# Mutating a minibinder against a type 1 glutamine amidotransferase-like protein

An arginine on a helix of the target offers a binder both a charged tip to pair with and a long aliphatic stem to lie against. Prolines, a leucine and a valine lie nearby, along with a loop bearing aspartates. The target is a type 1 glutamine amidotransferase-like domain-containing protein from Oscillospiraceae, and the 73-residue binder meets it mainly through a three-stranded sheet.

Target sequence: MKRLLLTSAGFENPVIRDSFLRLLGKSPEKAKALFIPTAAVNDGARVMLPKCRNDLLSAGILPEHIEAFDLDRPMDAQELSGYDTVYFCGGDTAHLLSRVRGSGFAEVLDRALERGLLYVGVSAGSIICARNLPGHLDYLPHRLEVHCEKGSPPGPLGEETVRLTNAQAICIEGGRSELIE

Starting binder: MEEEEVRELERLILNSPNALFSFFHFTEPDSKGRRVRKYYVAGLDEDGDPMLVRVDRETYKRLKRLYRRVRGR

All structures and binding changes described here are computed, and none is measured. Each design is made from, and compared with, the best so far, called the incumbent. Mutations always refer to binder residues.

## 1. S22->I, F26->R, T27->R

All three positions lie on the first strand. S22 rests on target P50, and F26 sits among target P37, R46, L49 and D70. T27 hydrogen-bonds to target D72 and, through the backbone, to D70.

Together, these mutations are a predicted setback for binding. No reliable pose emerges, so new contacts cannot be assigned. One plausible cost is an arginine placed beside target R46 and the nonpolar P37 and L49.

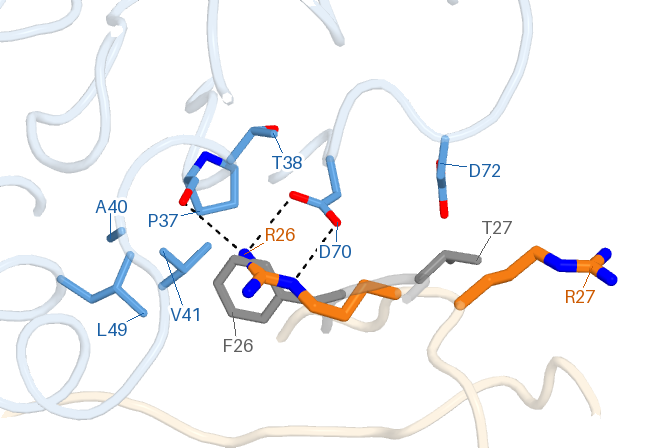
F26->R and T27->R near target P37, L49, D70 and D72, with old side chains gray, new ones orange and target residues blue. In every panel, a dashed line is a polar contact in that particular model; the discussion ignores those that don't recur across predictions.

## 2. F26->R, M51->L

The ring of F26 again gives way to arginine, while M51, on the third strand, has no stable contact with the target.

Predicted affinity worsens, and the pose is uncertain. With S22 and T27 intact, suspicion falls on the charge at position 26, although M51->L could affect the binder's own fold.

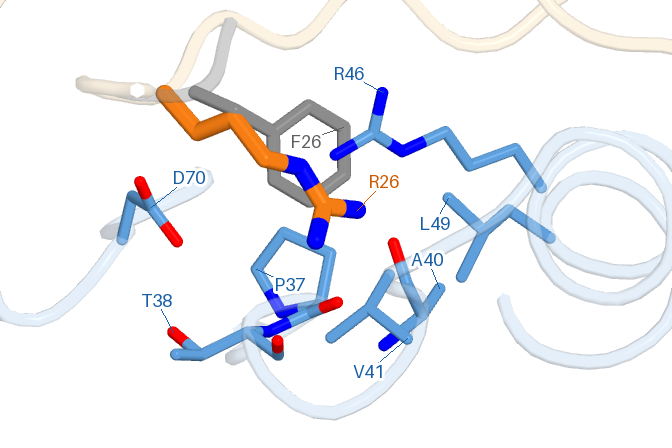
F26->R, overlaid on the earlier pose, near target P37, R46, L49 and D70.

## 3. F26->S, Y67->N

Serine replaces the ring between target P37 and L49. Y67, in the second helix, has no persistent partner on the target.

For this variant, computed affinity declines sharply. The binder is not placed with confidence, but serine is probably too small and polar to cover the surface beneath F26.

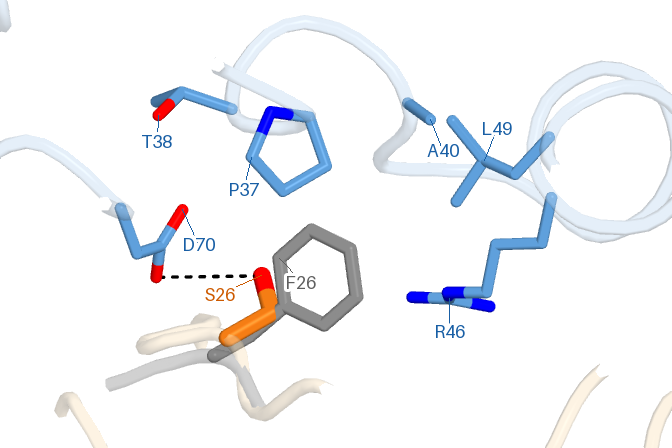
F26->S near target P37, R46, L49 and D70.

## 4. F23->V, L52->E, Y67->R

F23 only grazes target A68, and Y67 lacks a steady contact. L52, on the third strand, lies against target D43, R46 and V47.

Predicted affinity after these mutations is greatly reduced, with no dependable pose. Glutamate could in principle pair with target R46, but it would also approach D43 and give up the nonpolar contact with V47.

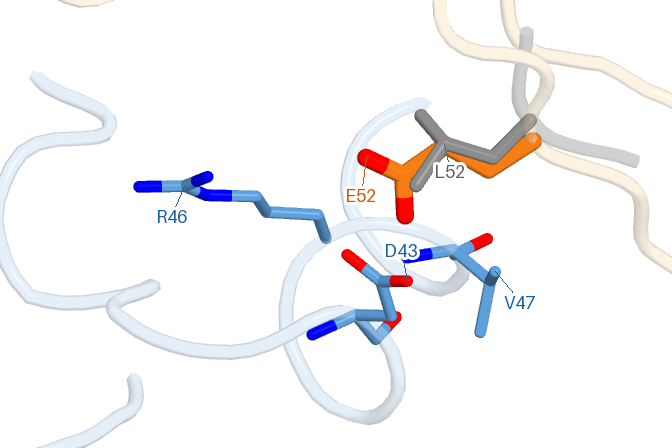
L52->E, overlaid on the earlier pose, near target D43, R46 and V47.

## 5. S22->M, A42->E

S22 and A42, small residues on neighboring strands, both touch target P50.

The variant is expected to be less able to bind the target. Its placement is unresolved. Longer side chains may crowd the proline, whose ring offers a carboxylate no partner.

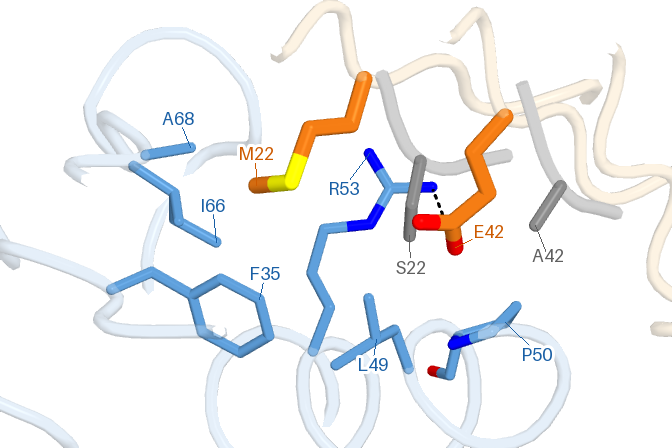
S22->M and A42->E near target L49, P50 and R53.

## 6. L20->Y, T27->S, Y40->T

L20 brushes target N54 and L57, and T27 bonds to the loop carrying target D70 and D72. Y40, on the second strand, lies along target R46 and hydrogen-bonds to it.

In silico, these mutations should lower affinity substantially. No trustworthy pose is found. Serine keeps a hydroxyl at position 27, so the shorter reach at 40 or added bulk at 20 may matter more.

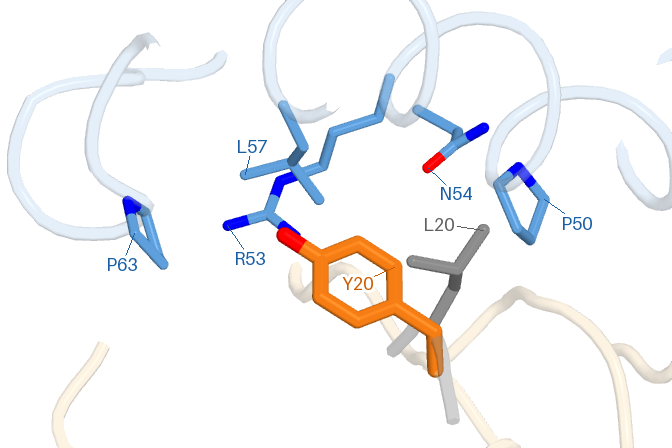
L20->Y, overlaid on the earlier pose, near target P50, N54 and L57.

## 7. F24->A, Y40->R, R73->M

F24 covers target L49, Y40 engages target R46, and the binder's terminal R73 leans on target P63.

Introduced together, these mutations are a major predicted setback, and the binding mode is undefined. Alanine would uncover the leucine, while arginine at position 40 would face a like charge.

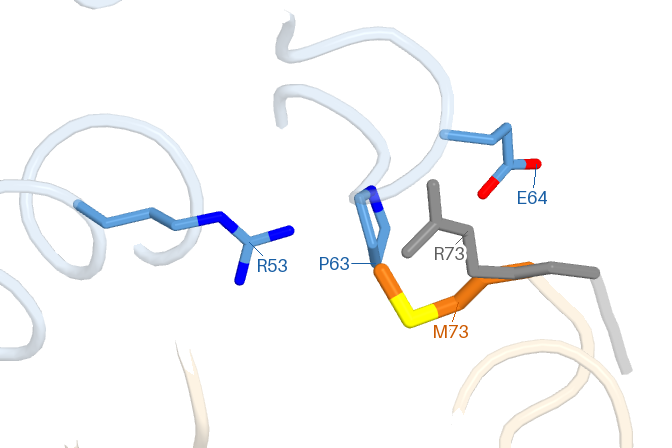
R73->M, overlaid on the earlier pose, near target R53, P63 and E64.

## 8. S22->Q, T27->K

S22 sits against target P50, and T27 supplies hydrogen bonds to target D70 and D72.

Modelled affinity worsens markedly, without a credible pose. Lysine might seem suited to these aspartates, but it cannot reproduce the short reach of a threonine hydroxyl. Glutamine may also be too large for position 22.

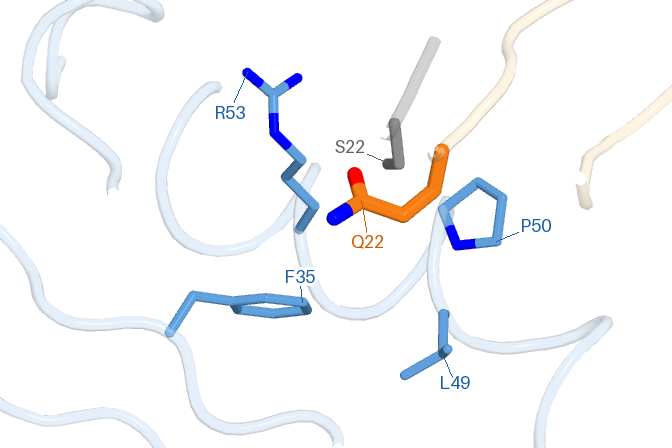
S22->Q near target L49, P50 and R53.

## 9. F26->K, M51->L, R73->Q

F26 occupies the patch around target P37 and L49, M51 has no regular contact, and the binder's R73 touches target P63.

For this variant, predicted affinity declines steeply. The pose is unreliable, though lysine, like arginine, would bring positive charge close to target R46.

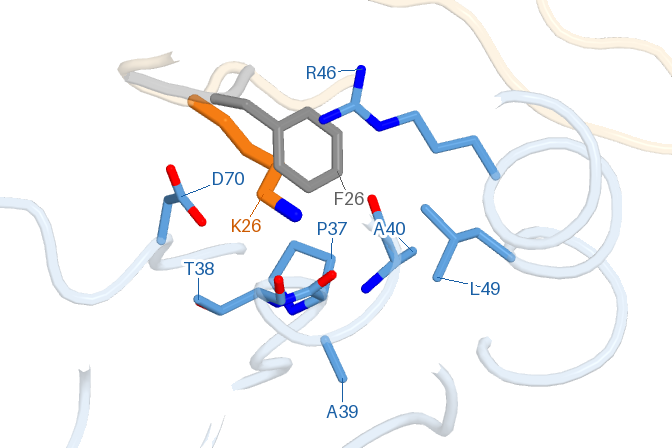
F26->K, overlaid on the earlier pose, near target P37, R46, L49 and D70.

## 10. F26->H, E28->A, Y40->Q

All three original residues meet target R46: F26 by packing, E28 by a salt bridge, and Y40 by packing and a hydrogen bond.

Computed affinity after these mutations is much reduced, and no pose is well supported. Alanine cannot form the salt bridge and both other replacements are more polar, so the hold on R46 probably weakens from several sides.

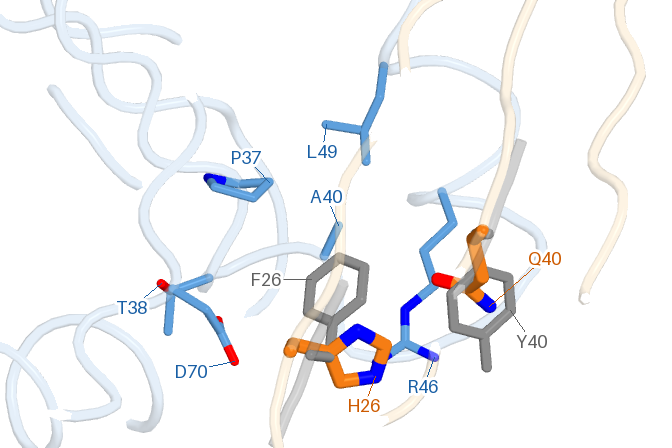
F26->H and Y40->Q, overlaid on the earlier pose, near target P37, R46, L49 and D70.

## 11. L20->F, F26->K, L52->M

L20 lightly touches target N54 and L57. F26 and L52 both flank target R46, with L52 also reaching D43 and V47.

This variant is predicted to be less able to bind, and its position on the target is uncertain. The mutations at 20 and 52 preserve nonpolar character, leaving lysine a likely, though unisolated, cause.

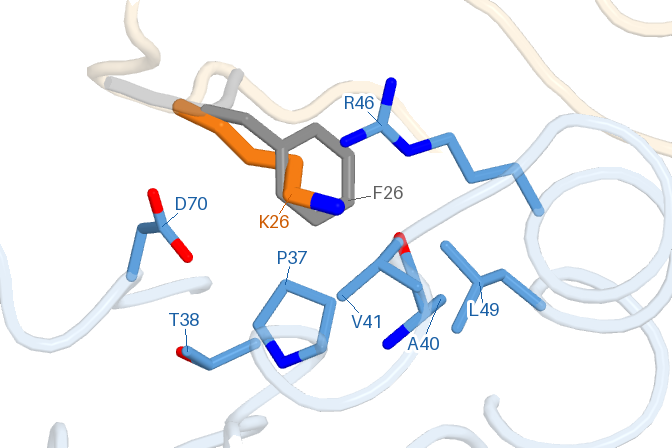
F26->K, overlaid on the earlier pose, near target P37, R46, L49 and D70.

## 12. S16->D, F26->L, L44->I

Neither S16, in a loop, nor L44, on the second strand, contacts the target consistently. F26 lies against target P37, R46, L49 and D70.

In silico, these mutations should raise affinity considerably, and the design becomes the incumbent. L26 retains target P37, R46 and D70 but leaves L49, which binder S22 now reaches. Binder I44 and L20 both settle onto target P50 and K51. D16 makes no lasting contact, and binder R73 releases target P63.

Leucine keeps position 26 nonpolar with less bulk, while the branched isoleucine suits a strand. The sheet may therefore sit more closely on the target helix, though no single mutation can be credited.

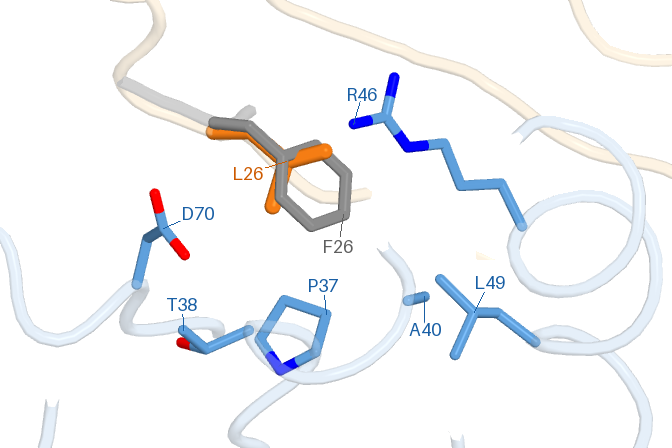
F26->L near target P37, R46, L49 and D70.

## 13. S22->A, P50->E

S22 now touches target L49 and P50. The binder's own P50, on the third strand, rests on target V47.

Introduced into the incumbent, this pair is a predicted improvement for binding, and both mutations are carried forward. A22 and E50 keep their predecessors' partners, and binder R68 gains a salt bridge with target E67. Alanine plausibly fits a tight nonpolar spot without burying a hydroxyl, and replacing proline may regularize the strand. The two contributions cannot be separated.

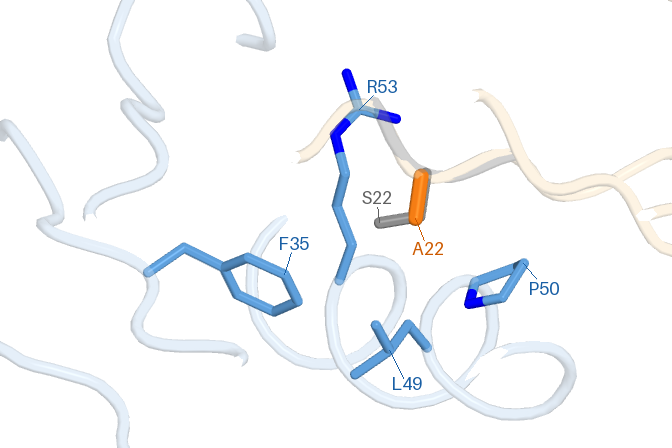
S22->A near target L49, P50 and R53.

## 14. L20->Y, L26->I

In the new incumbent, L20 lies against target P50, K51 and N54, and L26 against target P37, R46 and D70.

Predicted affinity worsens greatly. Y20 loses target K51, and I26 keeps only D70. Binder F23 also parts from target R53, and binder H25 loses its packing and hydrogen bond with target A68. Isoleucine branches closer to the backbone than leucine, so shape appears to matter as well as hydrophobicity, although the larger tyrosine may share the blame.

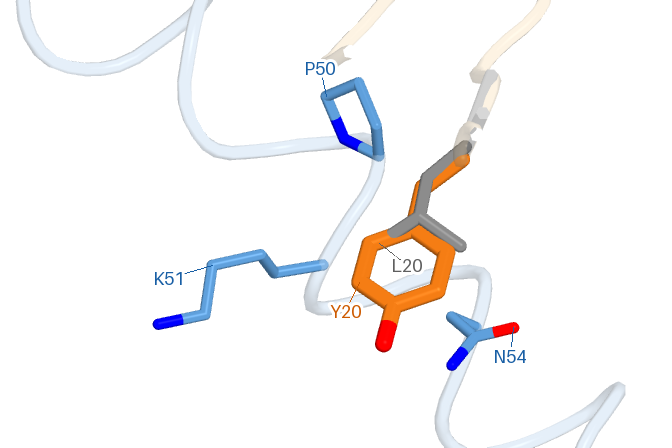
L20->Y near target P50, K51 and N54.

## 15. F24->L, E28->D

F24 spans target P37, R46 and L49, while E28 forms a salt bridge with R46.

For this variant, modelled affinity declines. D28 keeps the salt bridge, but L24 no longer reaches target R46, and binder F23 loses target R53. Binder Y40 and Y67 gain hydrogen bonds to target R46 and R53, respectively, apparently without compensating. The broad ring at position 24 probably covers this patch better than leucine does.

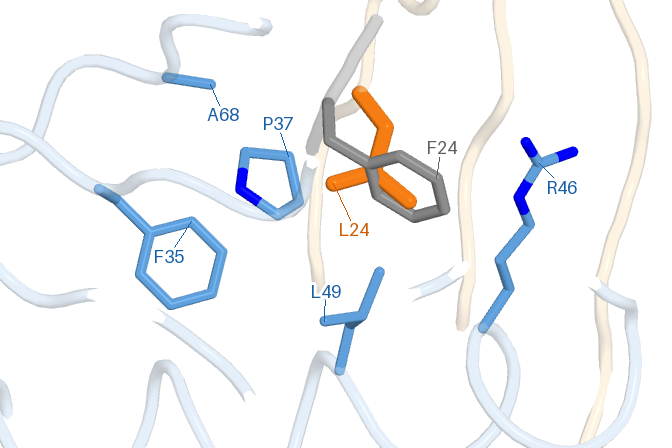
F24->L near target P37, R46 and L49.

## 16. F21->L, Y67->D, R68->H

F21 hydrogen-bonds to target R53 through its backbone. In the second helix, Y67 touches target R53 and P63, while R68 lies against target E64 and pairs with E67.

Predicted affinity after these mutations is essentially unchanged, and the incumbent stays. L21 preserves the backbone bond, and D67 forms a salt bridge with target R53. H68 packs against target P63 and E64 and bonds to the P63 backbone. New contacts seem to offset lost ones along this edge.

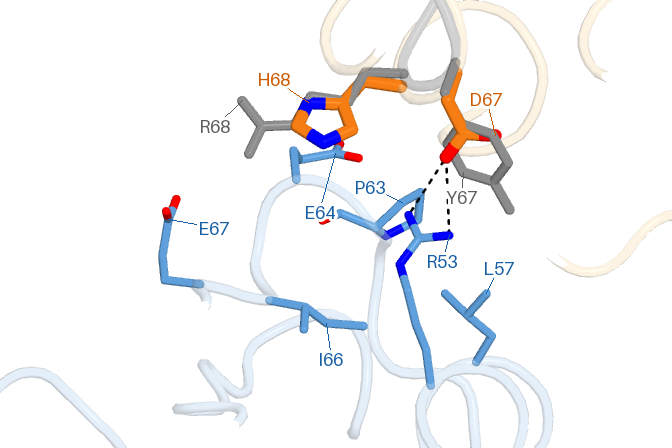
R68->H and Y67->D near target R53, P63, E64 and E67.

## 17. A22->V, F24->I, E50->K

A22 meets target L49 and P50, F24 covers target P37, R46 and L49, and E50 rests on target V47.

The variant is expected to be far less able to bind. V22 adds target R53 and K50 adds target M48, but I24 retains only P37. Binder Y67 gains a hydrogen bond to target R53, while F23 loses that residue and H25 loses target A68. Branching at positions 22 and 24 may lift the first strand away, and the charge reversal at 50 could also contribute.

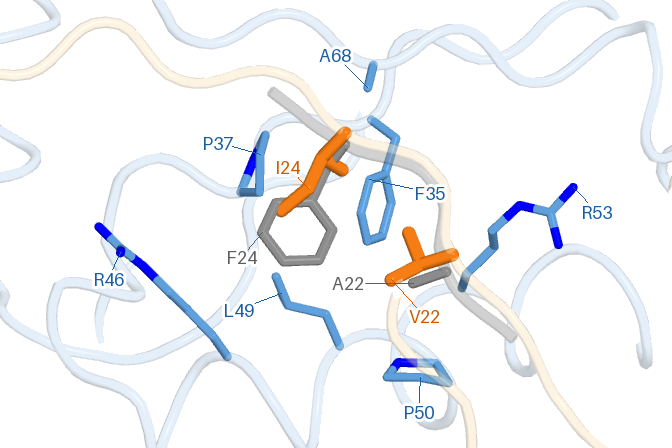
A22->V and F24->I near target P37, R46, L49, P50 and R53.

## 18. L20->A, F23->L, E28->H

L20 contacts target P50, K51 and N54, F23 lies against target R53, and E28 pairs with target R46.

In silico, these mutations should lower affinity sharply, and no convincing pose remains. Smaller side chains at 20 and 23 and the loss of the acid at 28 probably loosen the strand at both ends.

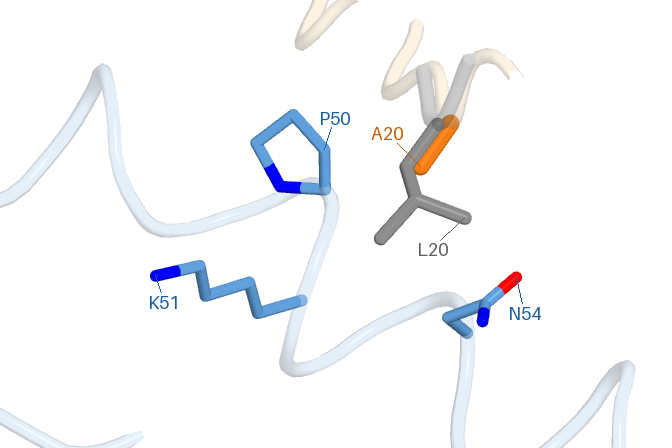
L20->A near target P50, K51 and N54.

## The final design and what the target favors

Design 13 is the best overall, carrying S16->D, S22->A, F26->L, L44->I and P50->E. It is predicted to bind far better than the starting binder, with a confidently modelled interface.

Final binder: MEEEEVRELERLILNDPNALFAFFHLTEPDSKGRRVRKYYVAGIDEDGDEMLVRVDRETYKRLKRLYRRVRGR

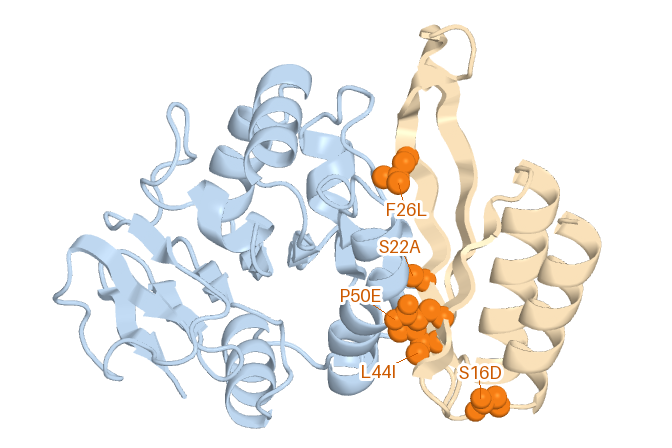
The final complex, with the target pale blue, the binder pale orange and side chains that differ from the start as orange spheres.

The predictions favor a closely seated first strand, from binder positions 20 to 28, although every design changes several residues and individual preferences remain inferences. Around target P37, R46 and L49, they favor phenylalanine at 24 and leucine at 26, with an acid at 28 to pair with R46. Around target P50, they favor small residues at 22 and 42, flanked by leucine at 20 and isoleucine at 44.

Binder F23 rests on target R53, while H25 and T27 hydrogen-bond to the stretch from target A68 to D72. Binder L52 and E50 cover target V47. Positions 67 and 68 appear more tolerant, as does the side chain at 21, whose bond comes from the backbone.

The predictions disfavor polar or positive residues at 26, larger residues at 22, and aromatic rings or alanine at 20. They also argue against a long basic side chain at 27, losing the acid at 28, and isoleucine at 24 or 26, where nonpolar character alone does not seem to be enough.